# Shaping a nanobody against ribonuclease HII

The binder covers a patch of ribonuclease HII from Mesomycoplasma ovipneumoniae where loops, short helical stretches and a strand meet, mixing hydrophobic side chains with polar groups. Nothing here is measured: structures and binding effects alike are computational predictions.

Target: MNTPTILYKENMFKLNIEDTLTQYNKILGIDEAGRDCCVRPLVVAGVVLPKNFKSDLINDSKKLLESKREKAYELIIQNAIEYKIEFASAEYVDEFNPKQATRNLMNKIVKEFNDIDLIITDFEPVTSTNIKQLNLIKGDSQSLNVAAASILAKVARD

Starting nanobody: QVQLQESGGGLVQPGGSLRLSCAASGLTFSDYAMGWFRQAPGKEREFVAMIIVAIDHTDYADSVKGRFTISRDNGKNTVYLQMDSLKPEDTAVYYCAARQYLGGDFSRSEYYDSWGQGTQVTVSS

Computed backbone of the complex, before any changes:
């Protein structure tokens, strides 16, 4: 009898939630970069990848070396059905605190996509839409599309 | 602390129906995936059904598709398993389970972090 356990190891952080969500045709993953202490500007990215797309290079976006992250960026823009990147200046973030600025950009970026069936985020909800959402704890470790968005945001910010 | 309590098990004749309930507490229900597993004597615990609560996404083991239906009531923090057209091979202890991280295979019992005590379902002629 297997004892149930939450595993906070690399095999638990597989980027495969989209494989379970087969009834959704166009899944938008959203993530931001620049919420780190002392980091500006703020960047939010949205990515729609093809159904059944797989990539080992994207699977661990938080542990990628800078050179591999840039390679993953190129892979994402070459294969994405649709992607968008939005920036907020330091002045904008100062005017709206970082949390509110992030929410504003996420709400803006969703409106730039068409016919989205499901939105997946890294915890933060999109507040201006009725589209179904999955706001995953550590979403960039569970969703390929969110991980791809995270890579786009980080590379674009740098 | 997450707590899960199953109810609704019992003895039923082949072709009959039962509805199992799993009341959950100590969690934000919409953050979880909920699952039903079962274990017959001398066998390993096997996957039956799952639901991702936030988006109402369901899946089933092949052996129960078309006969079992998982559902939920967010107001009661409760998951249900409606079991129709029951067969003797459905005889088992049925366990409710919950997981917060949704990566990985939903049929793997080791990925679920909270478990109920189980409820016995017996299908006999």

Numbering is sequential along each chain, with no antibody scheme. Target residues are labelled as such; all others belong to the binder. Each mutant is built on the running best and compared with it.

## CDR3 and its neighbouring loops

Q: Gln100 rests against target Ile137 and Phe106 against target Thr20, while Ser30 has no lasting contact. Can I order Ser30Asn + Gln100Glu + Phe106Leu without worrying about losing binding?

A: No, predicted binding drops sharply, and no reliable docking emerges. A charge beside hydrophobic Ile137 of the target may be costly, but the three substitutions cannot be separated here.

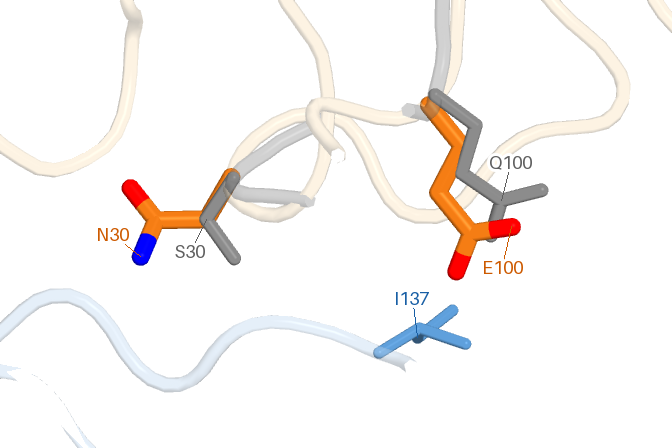
Gln100Glu and Ser30Asn overlaid on the earlier pose near target Ile137, with old side chains gray, new ones orange and target residues blue. Throughout, dashed lines are the polar contacts of just the one model drawn; the text follows the consensus of the predictions, so the two can differ.

Q: His57 touches target Thr20 and Leu21 and hydrogen-bonds to target Gln23. Leu102 lies against target Ile17, Leu134 and Leu136, and Asp113 makes no stable contact. Does His57Met + Leu102Ile + Asp113Ile leave binding intact?

A: No, it severely impairs modelled binding, leaving the placement uncertain. Methionine is a poor substitute for histidine's hydrogen bonding, and isoleucine's earlier branch may fit badly.

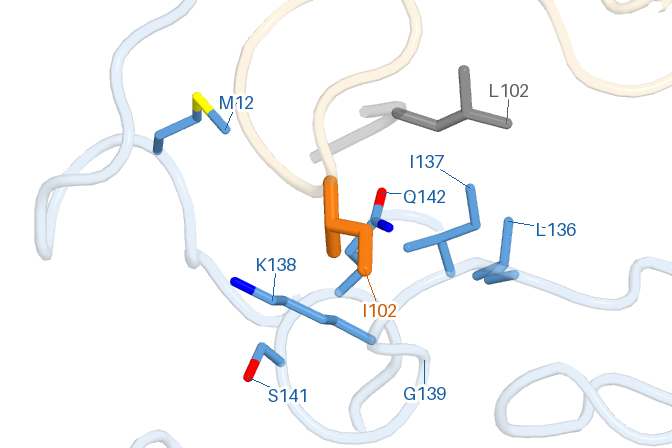
Leu102Ile overlaid on the earlier pose near target Leu136, Ile137 and Gln142.

Q: Beside Leu102, Tyr101 nestles among target Met12, Phe13, Ile137, Lys138 and Gln142. Does Tyr101Phe + Leu102Arg give better affinity than the running best has?

A: No, predicted affinity is far poorer, with no dependable pose. Arginine plausibly brings charge into a hydrophobic site, though the missing tyrosine hydroxyl could also matter.

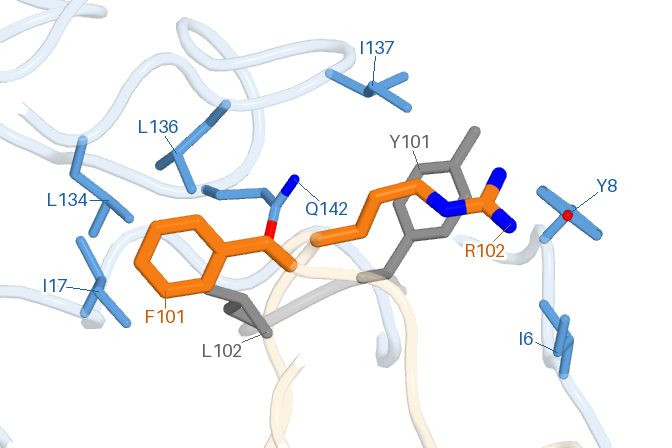
Tyr101Phe and Leu102Arg overlaid on the earlier pose near target Ile17, Leu134, Leu136 and Ile137.

## CDR1 and the side chains of CDR3

Q: Asp31, in CDR1, has no persistent partner on the target. Could Asp31Phe boost binding?

A: Yes, predicted binding rises greatly, and this mutant becomes the running best. The ring settles against target Phe123 and Ile137, probably burying hydrophobic surface that aspartate leaves unused. The binder shifts: Tyr111 reaches target Leu15, while Gly103 and Gly104 lose backbone hydrogen bonds to target Gln142 and Asn16, respectively.

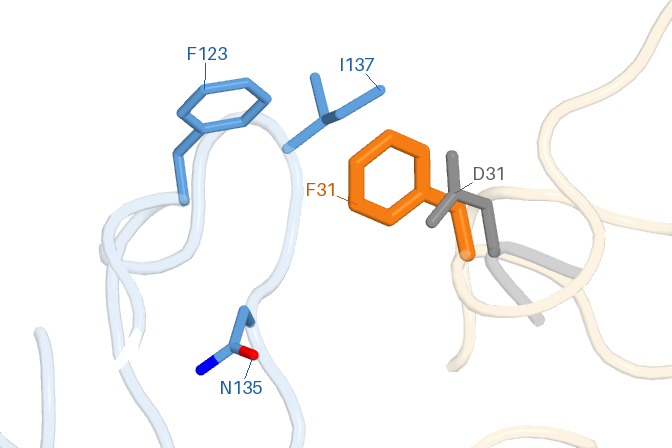
Asp31Phe with target Phe123, Asn135 and Ile137.

Q: Ser30 still makes no regular contact. Is the Ser30Asn mutant a tighter or a looser binder?

A: Neither; computed affinity roughly matches the running best, which stays. Asparagine also finds no partner, and although a few contacts change elsewhere, this polar swap seems to matter little.

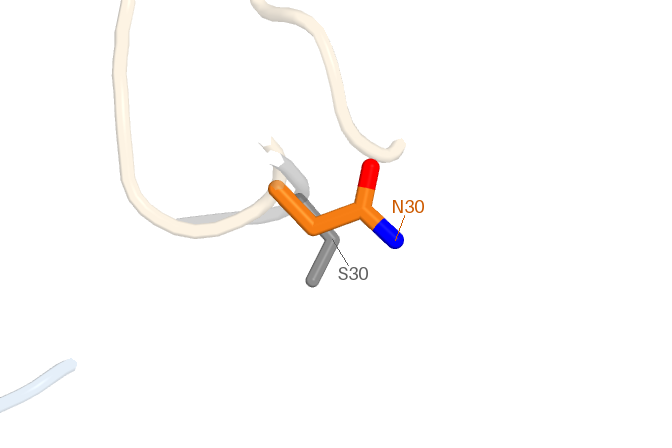
Ser30Asn, with no target residue close enough to draw.

Q: Tyr101 now touches target Met12, Phe13 and Gln142 and hydrogen-bonds to the backbone of target Met12 and Ser141. Glu110 leans on target Tyr8. What happens to affinity with Tyr101Ser + Glu110Trp?

A: Predicted affinity falls steeply, and no convincing complex forms. Serine keeps a hydroxyl but lacks tyrosine's reach and surface. The bulky tryptophan may share the blame.

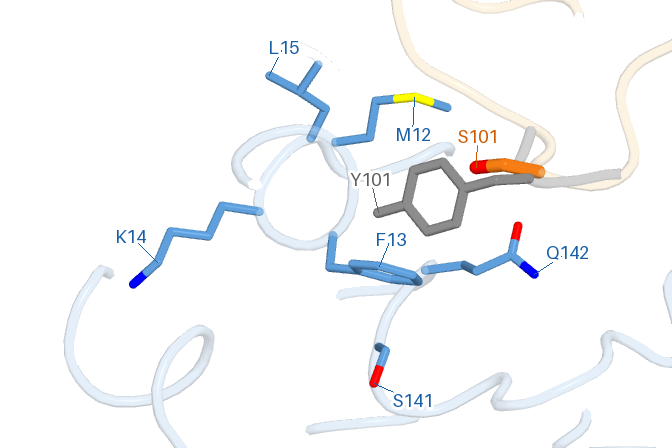
Tyr101Ser overlaid on the earlier pose near target Met12, Phe13, Ser141 and Gln142.

## The middle of CDR3 and position 31

Q: Gln100 meets target Ile137, and Gly104 only brushes target Leu15, Asn16 and Thr20. Is Gln100Gly + Gly104Phe safe to order?

A: No, binding is expected to drop. Phe104 finds target Asn11, Met12 and Lys14, but Gly100 merely grazes target Ile6 and Ile137. The binder moves, and Ile55 stops packing against target Tyr24 and Lys132. The new contacts apparently do not repay those lost.

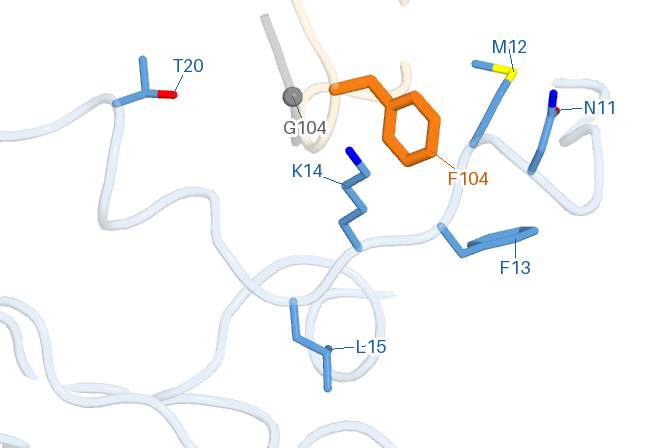
Gly104Phe with target Asn11, Met12 and Lys14.

Q: Phe31 covers target Phe123 and Ile137, Leu102 touches target Ile17 and Leu136, and Tyr111 touches target Tyr8, Met12 and Leu15. Does binding survive Phe31Met + Leu102Tyr + Tyr111Met intact?

A: No, modelled binding weakens. Met31 and Tyr102 keep their predecessors' partners, and Tyr102 adds target Leu134. However, Met111 disengages, and Ile55 loses contacts, including its backbone hydrogen bond to target Lys132. No single cause stands out.

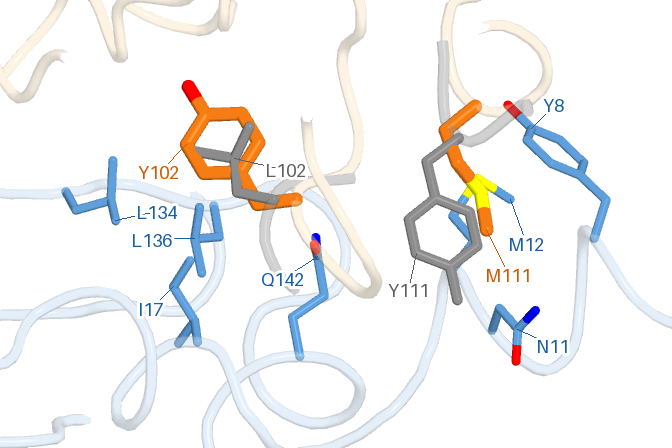
Leu102Tyr and Tyr111Met with target Tyr8, Met12, Ile17, Leu134 and Leu136.

Q: Phe31 sits on target Phe123 and Ile137, and Phe106 on target Thr20. Does Phe31Leu + Phe106Glu improve on the running best's affinity?

A: No, predicted affinity is much poorer, and the docking becomes unreliable. Both rings go and a charge arrives, so either substitution could be responsible.

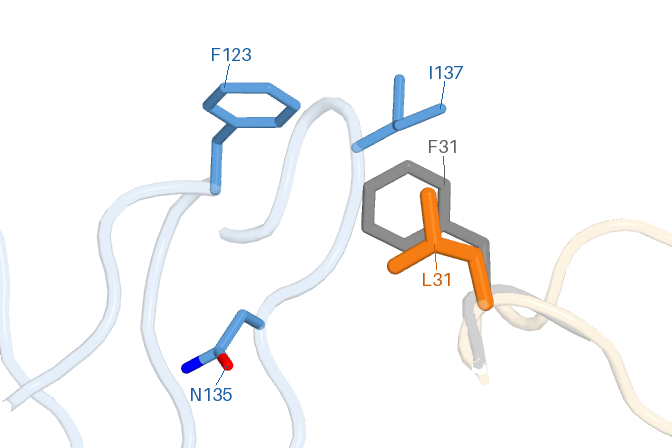
Phe31Leu overlaid on the earlier pose near target Phe123, Asn135 and Ile137.

Q: Gly103 skims target Leu15, Asn16, Ile17 and Gln142, while Phe106 rests on target Thr20. Could Gly103Ser + Phe106Leu strengthen binding?

A: Yes, predicted binding improves, and both substitutions carry forward. Ser103 hydrogen-bonds to the backbone of target Met12 and Lys14, and its own backbone bonds to target Gln142. Gly104 regains its bond to target Asn16, while Leu106 hardly reaches target Thr20. The polar network is the likelier source of the gain, though neither change is tested alone.

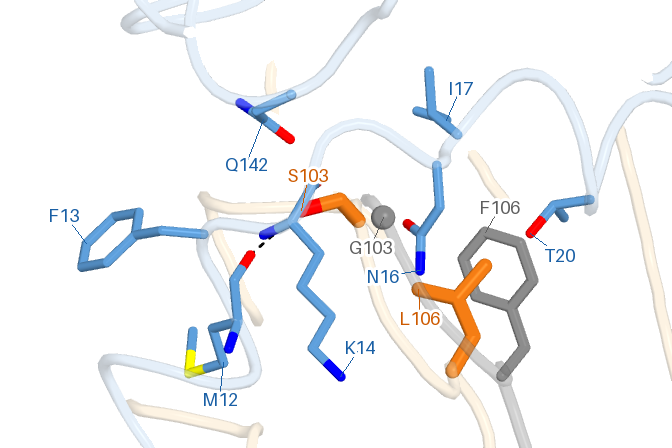
Gly103Ser and Phe106Leu with target Met12, Lys14, Thr20 and Gln142.

Q: Phe31 now spans target Phe123, Asn135 and Ile137. Ile52 grazes target Leu21 and Leu134, and Arg108 has no firm contact. Is Phe31Thr + Ile52Leu + Arg108Leu tighter or looser?

A: Looser, by prediction. Thr31 only brushes target Asn135, Leu52 remains marginal, and Leu108 finds no partner. Threonine is probably too small to cover the patch beneath the ring.

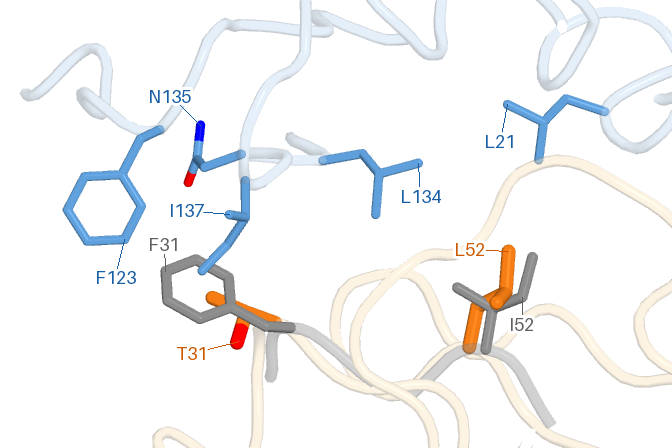
Phe31Thr and Ile52Leu with target Leu21, Phe123, Asn135 and Ile137.

Q: Ser103 bonds to the backbone of target Met12 and Lys14, Tyr111 touches target Tyr8 and Met12, and Ser30 stays unengaged. What does Ser30Asn + Ser103Asp + Tyr111Asp do to affinity?

A: Computed affinity rises, and all three join the running best. Asp103 hydrogen-bonds to the backbone of target Lys14 and Leu15, lies against target Phe13, Lys14 and Gln142, and keeps its backbone bond to the last. Asn30 and Asp111 make no lasting contact. A carboxylate suits backbone NH groups and a nearby lysine, making Asp103 the plausible, though unproven, contributor.

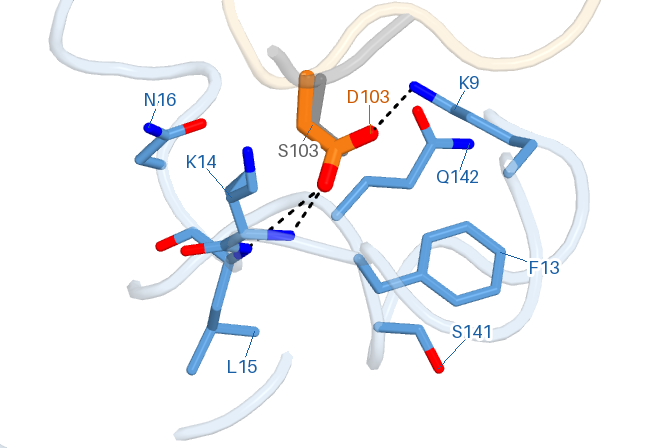
Ser103Asp with target Phe13, Lys14, Leu15 and Gln142.

## Position 101 and CDR2

Q: Tyr101 now lies among target Phe13, Ile137, Lys138 and Gln142. Can I order Tyr101Thr without risking binding?

A: No, predicted binding plunges. Thr101 retains only a glancing contact with target Gln142, and Asp103 loses its hold on target Phe13 and Lys14. This lone substitution suggests that tyrosine both fills its own site and supports the neighbouring loop.

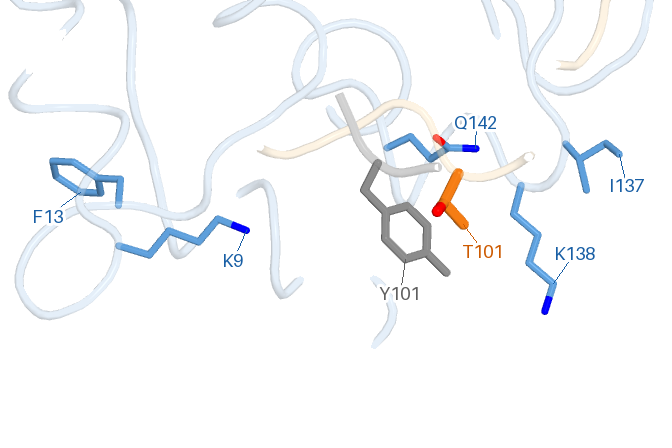
Tyr101Thr with target Phe13, Ile137, Lys138 and Gln142.

Q: With Tyr101 in that same site, Ile52 skims target Thr20, Leu21 and Leu134, and Arg108 remains unengaged. Does Ile52Lys + Tyr101Ile + Arg108Leu preserve binding?

A: No, modelled binding suffers badly, with no trustworthy placement. Isoleucine may be unable to replace the flat ring, and Lys52 could put charge near the target's leucines.

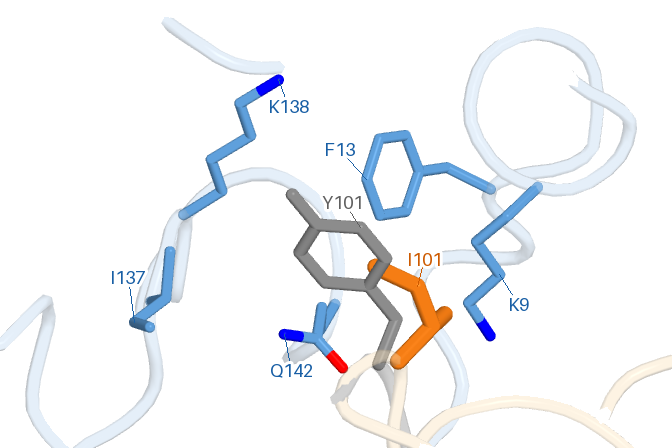
Tyr101Ile overlaid on the earlier pose near target Phe13, Ile137, Lys138 and Gln142.

Q: Ala54 lightly touches target Gln133 and Leu134, and the Gly104 backbone bonds to target Asn16. Does Ala54Leu + Gly104Phe offer better affinity?

A: No, expected affinity is far poorer, and the pose is unresolved. Both substitutions add bulk where space may be limited.

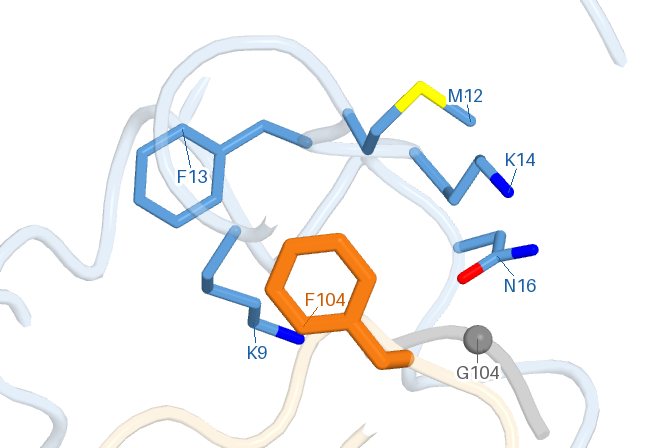
Gly104Phe overlaid on the earlier pose near target Met12, Lys14 and Asn16.

Q: Ala54 borders the target's strand, while His57 touches target Thr20 and bonds to target Gln23. Could Ala54Leu + His57Gln boost binding?

A: No, predicted binding falls heavily, again without a credible pose. Both Leu54 mutants fare badly, suggesting crowding, but each also replaces a hydrogen-bonding residue.

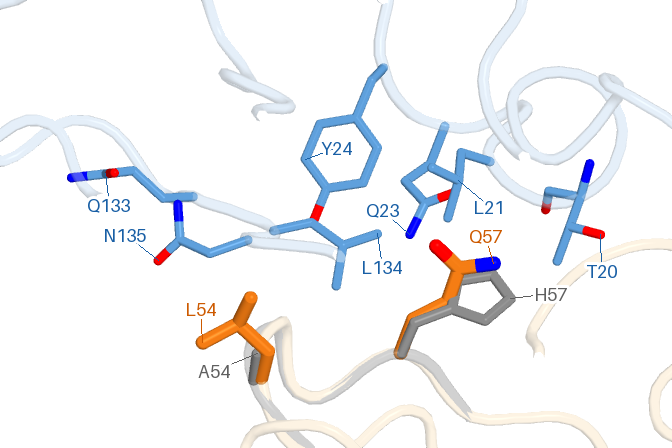
Ala54Leu and His57Gln overlaid on the earlier pose near target Thr20, Gln23, Gln133 and Leu134.

## What this target wants

The best design overall carries Ser30Asn + Asp31Phe + Gly103Asp + Phe106Leu + Tyr111Asp. It is predicted to bind far better than the start, with a confidently modelled interface.

Final nanobody: QVQLQESGGGLVQPGGSLRLSCAASGLTFNFYAMGWFRQAPGKEREFVAMIIVAIDHTDYADSVKGRFTISRDNGKNTVYLQMDSLKPEDTAVYYCAARQYLDGDLSRSEDYDSWGQGTQVTVSS

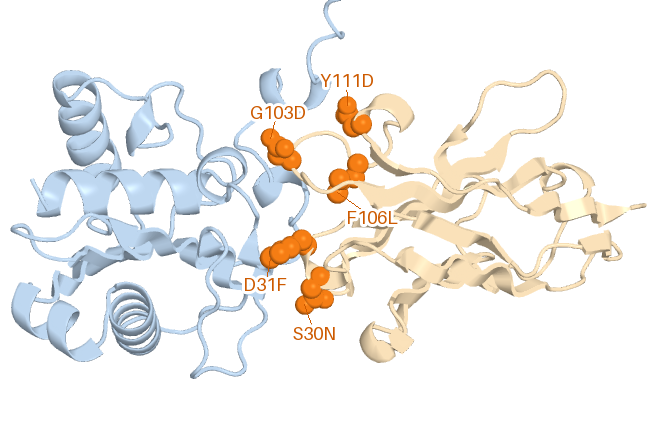
The final complex, with the target pale blue, the binder pale orange and side chains that differ from the start as orange spheres.

The predictions favor two aromatic anchors, each supported by a lone substitution: Phe31 over target Phe123 and Ile137, and Tyr101 among target Phe13, Ile137, Lys138 and Gln142. With less direct evidence, they favor hydrophobic Leu102 against target Ile17 and Leu136, and a small hydrogen-bonding side chain at 103, with aspartate in the best design, facing the target backbone around Lys14.

They also favor keeping the supporting contacts: Gln100 on target Ile137, Gly104 bonded to target Asn16, His57 bonded to target Gln23, and Ile55 along target Lys132 and Leu134. Position 30 accepts serine or asparagine, and rings at 106 and 111 appear dispensable.

The clearest thing to avoid is shrinking either anchor. Charge at 52, 100, 102 or 106 and bulk at 54 or 104 also accompany poorer predicted binding, though only in mutants with several substitutions.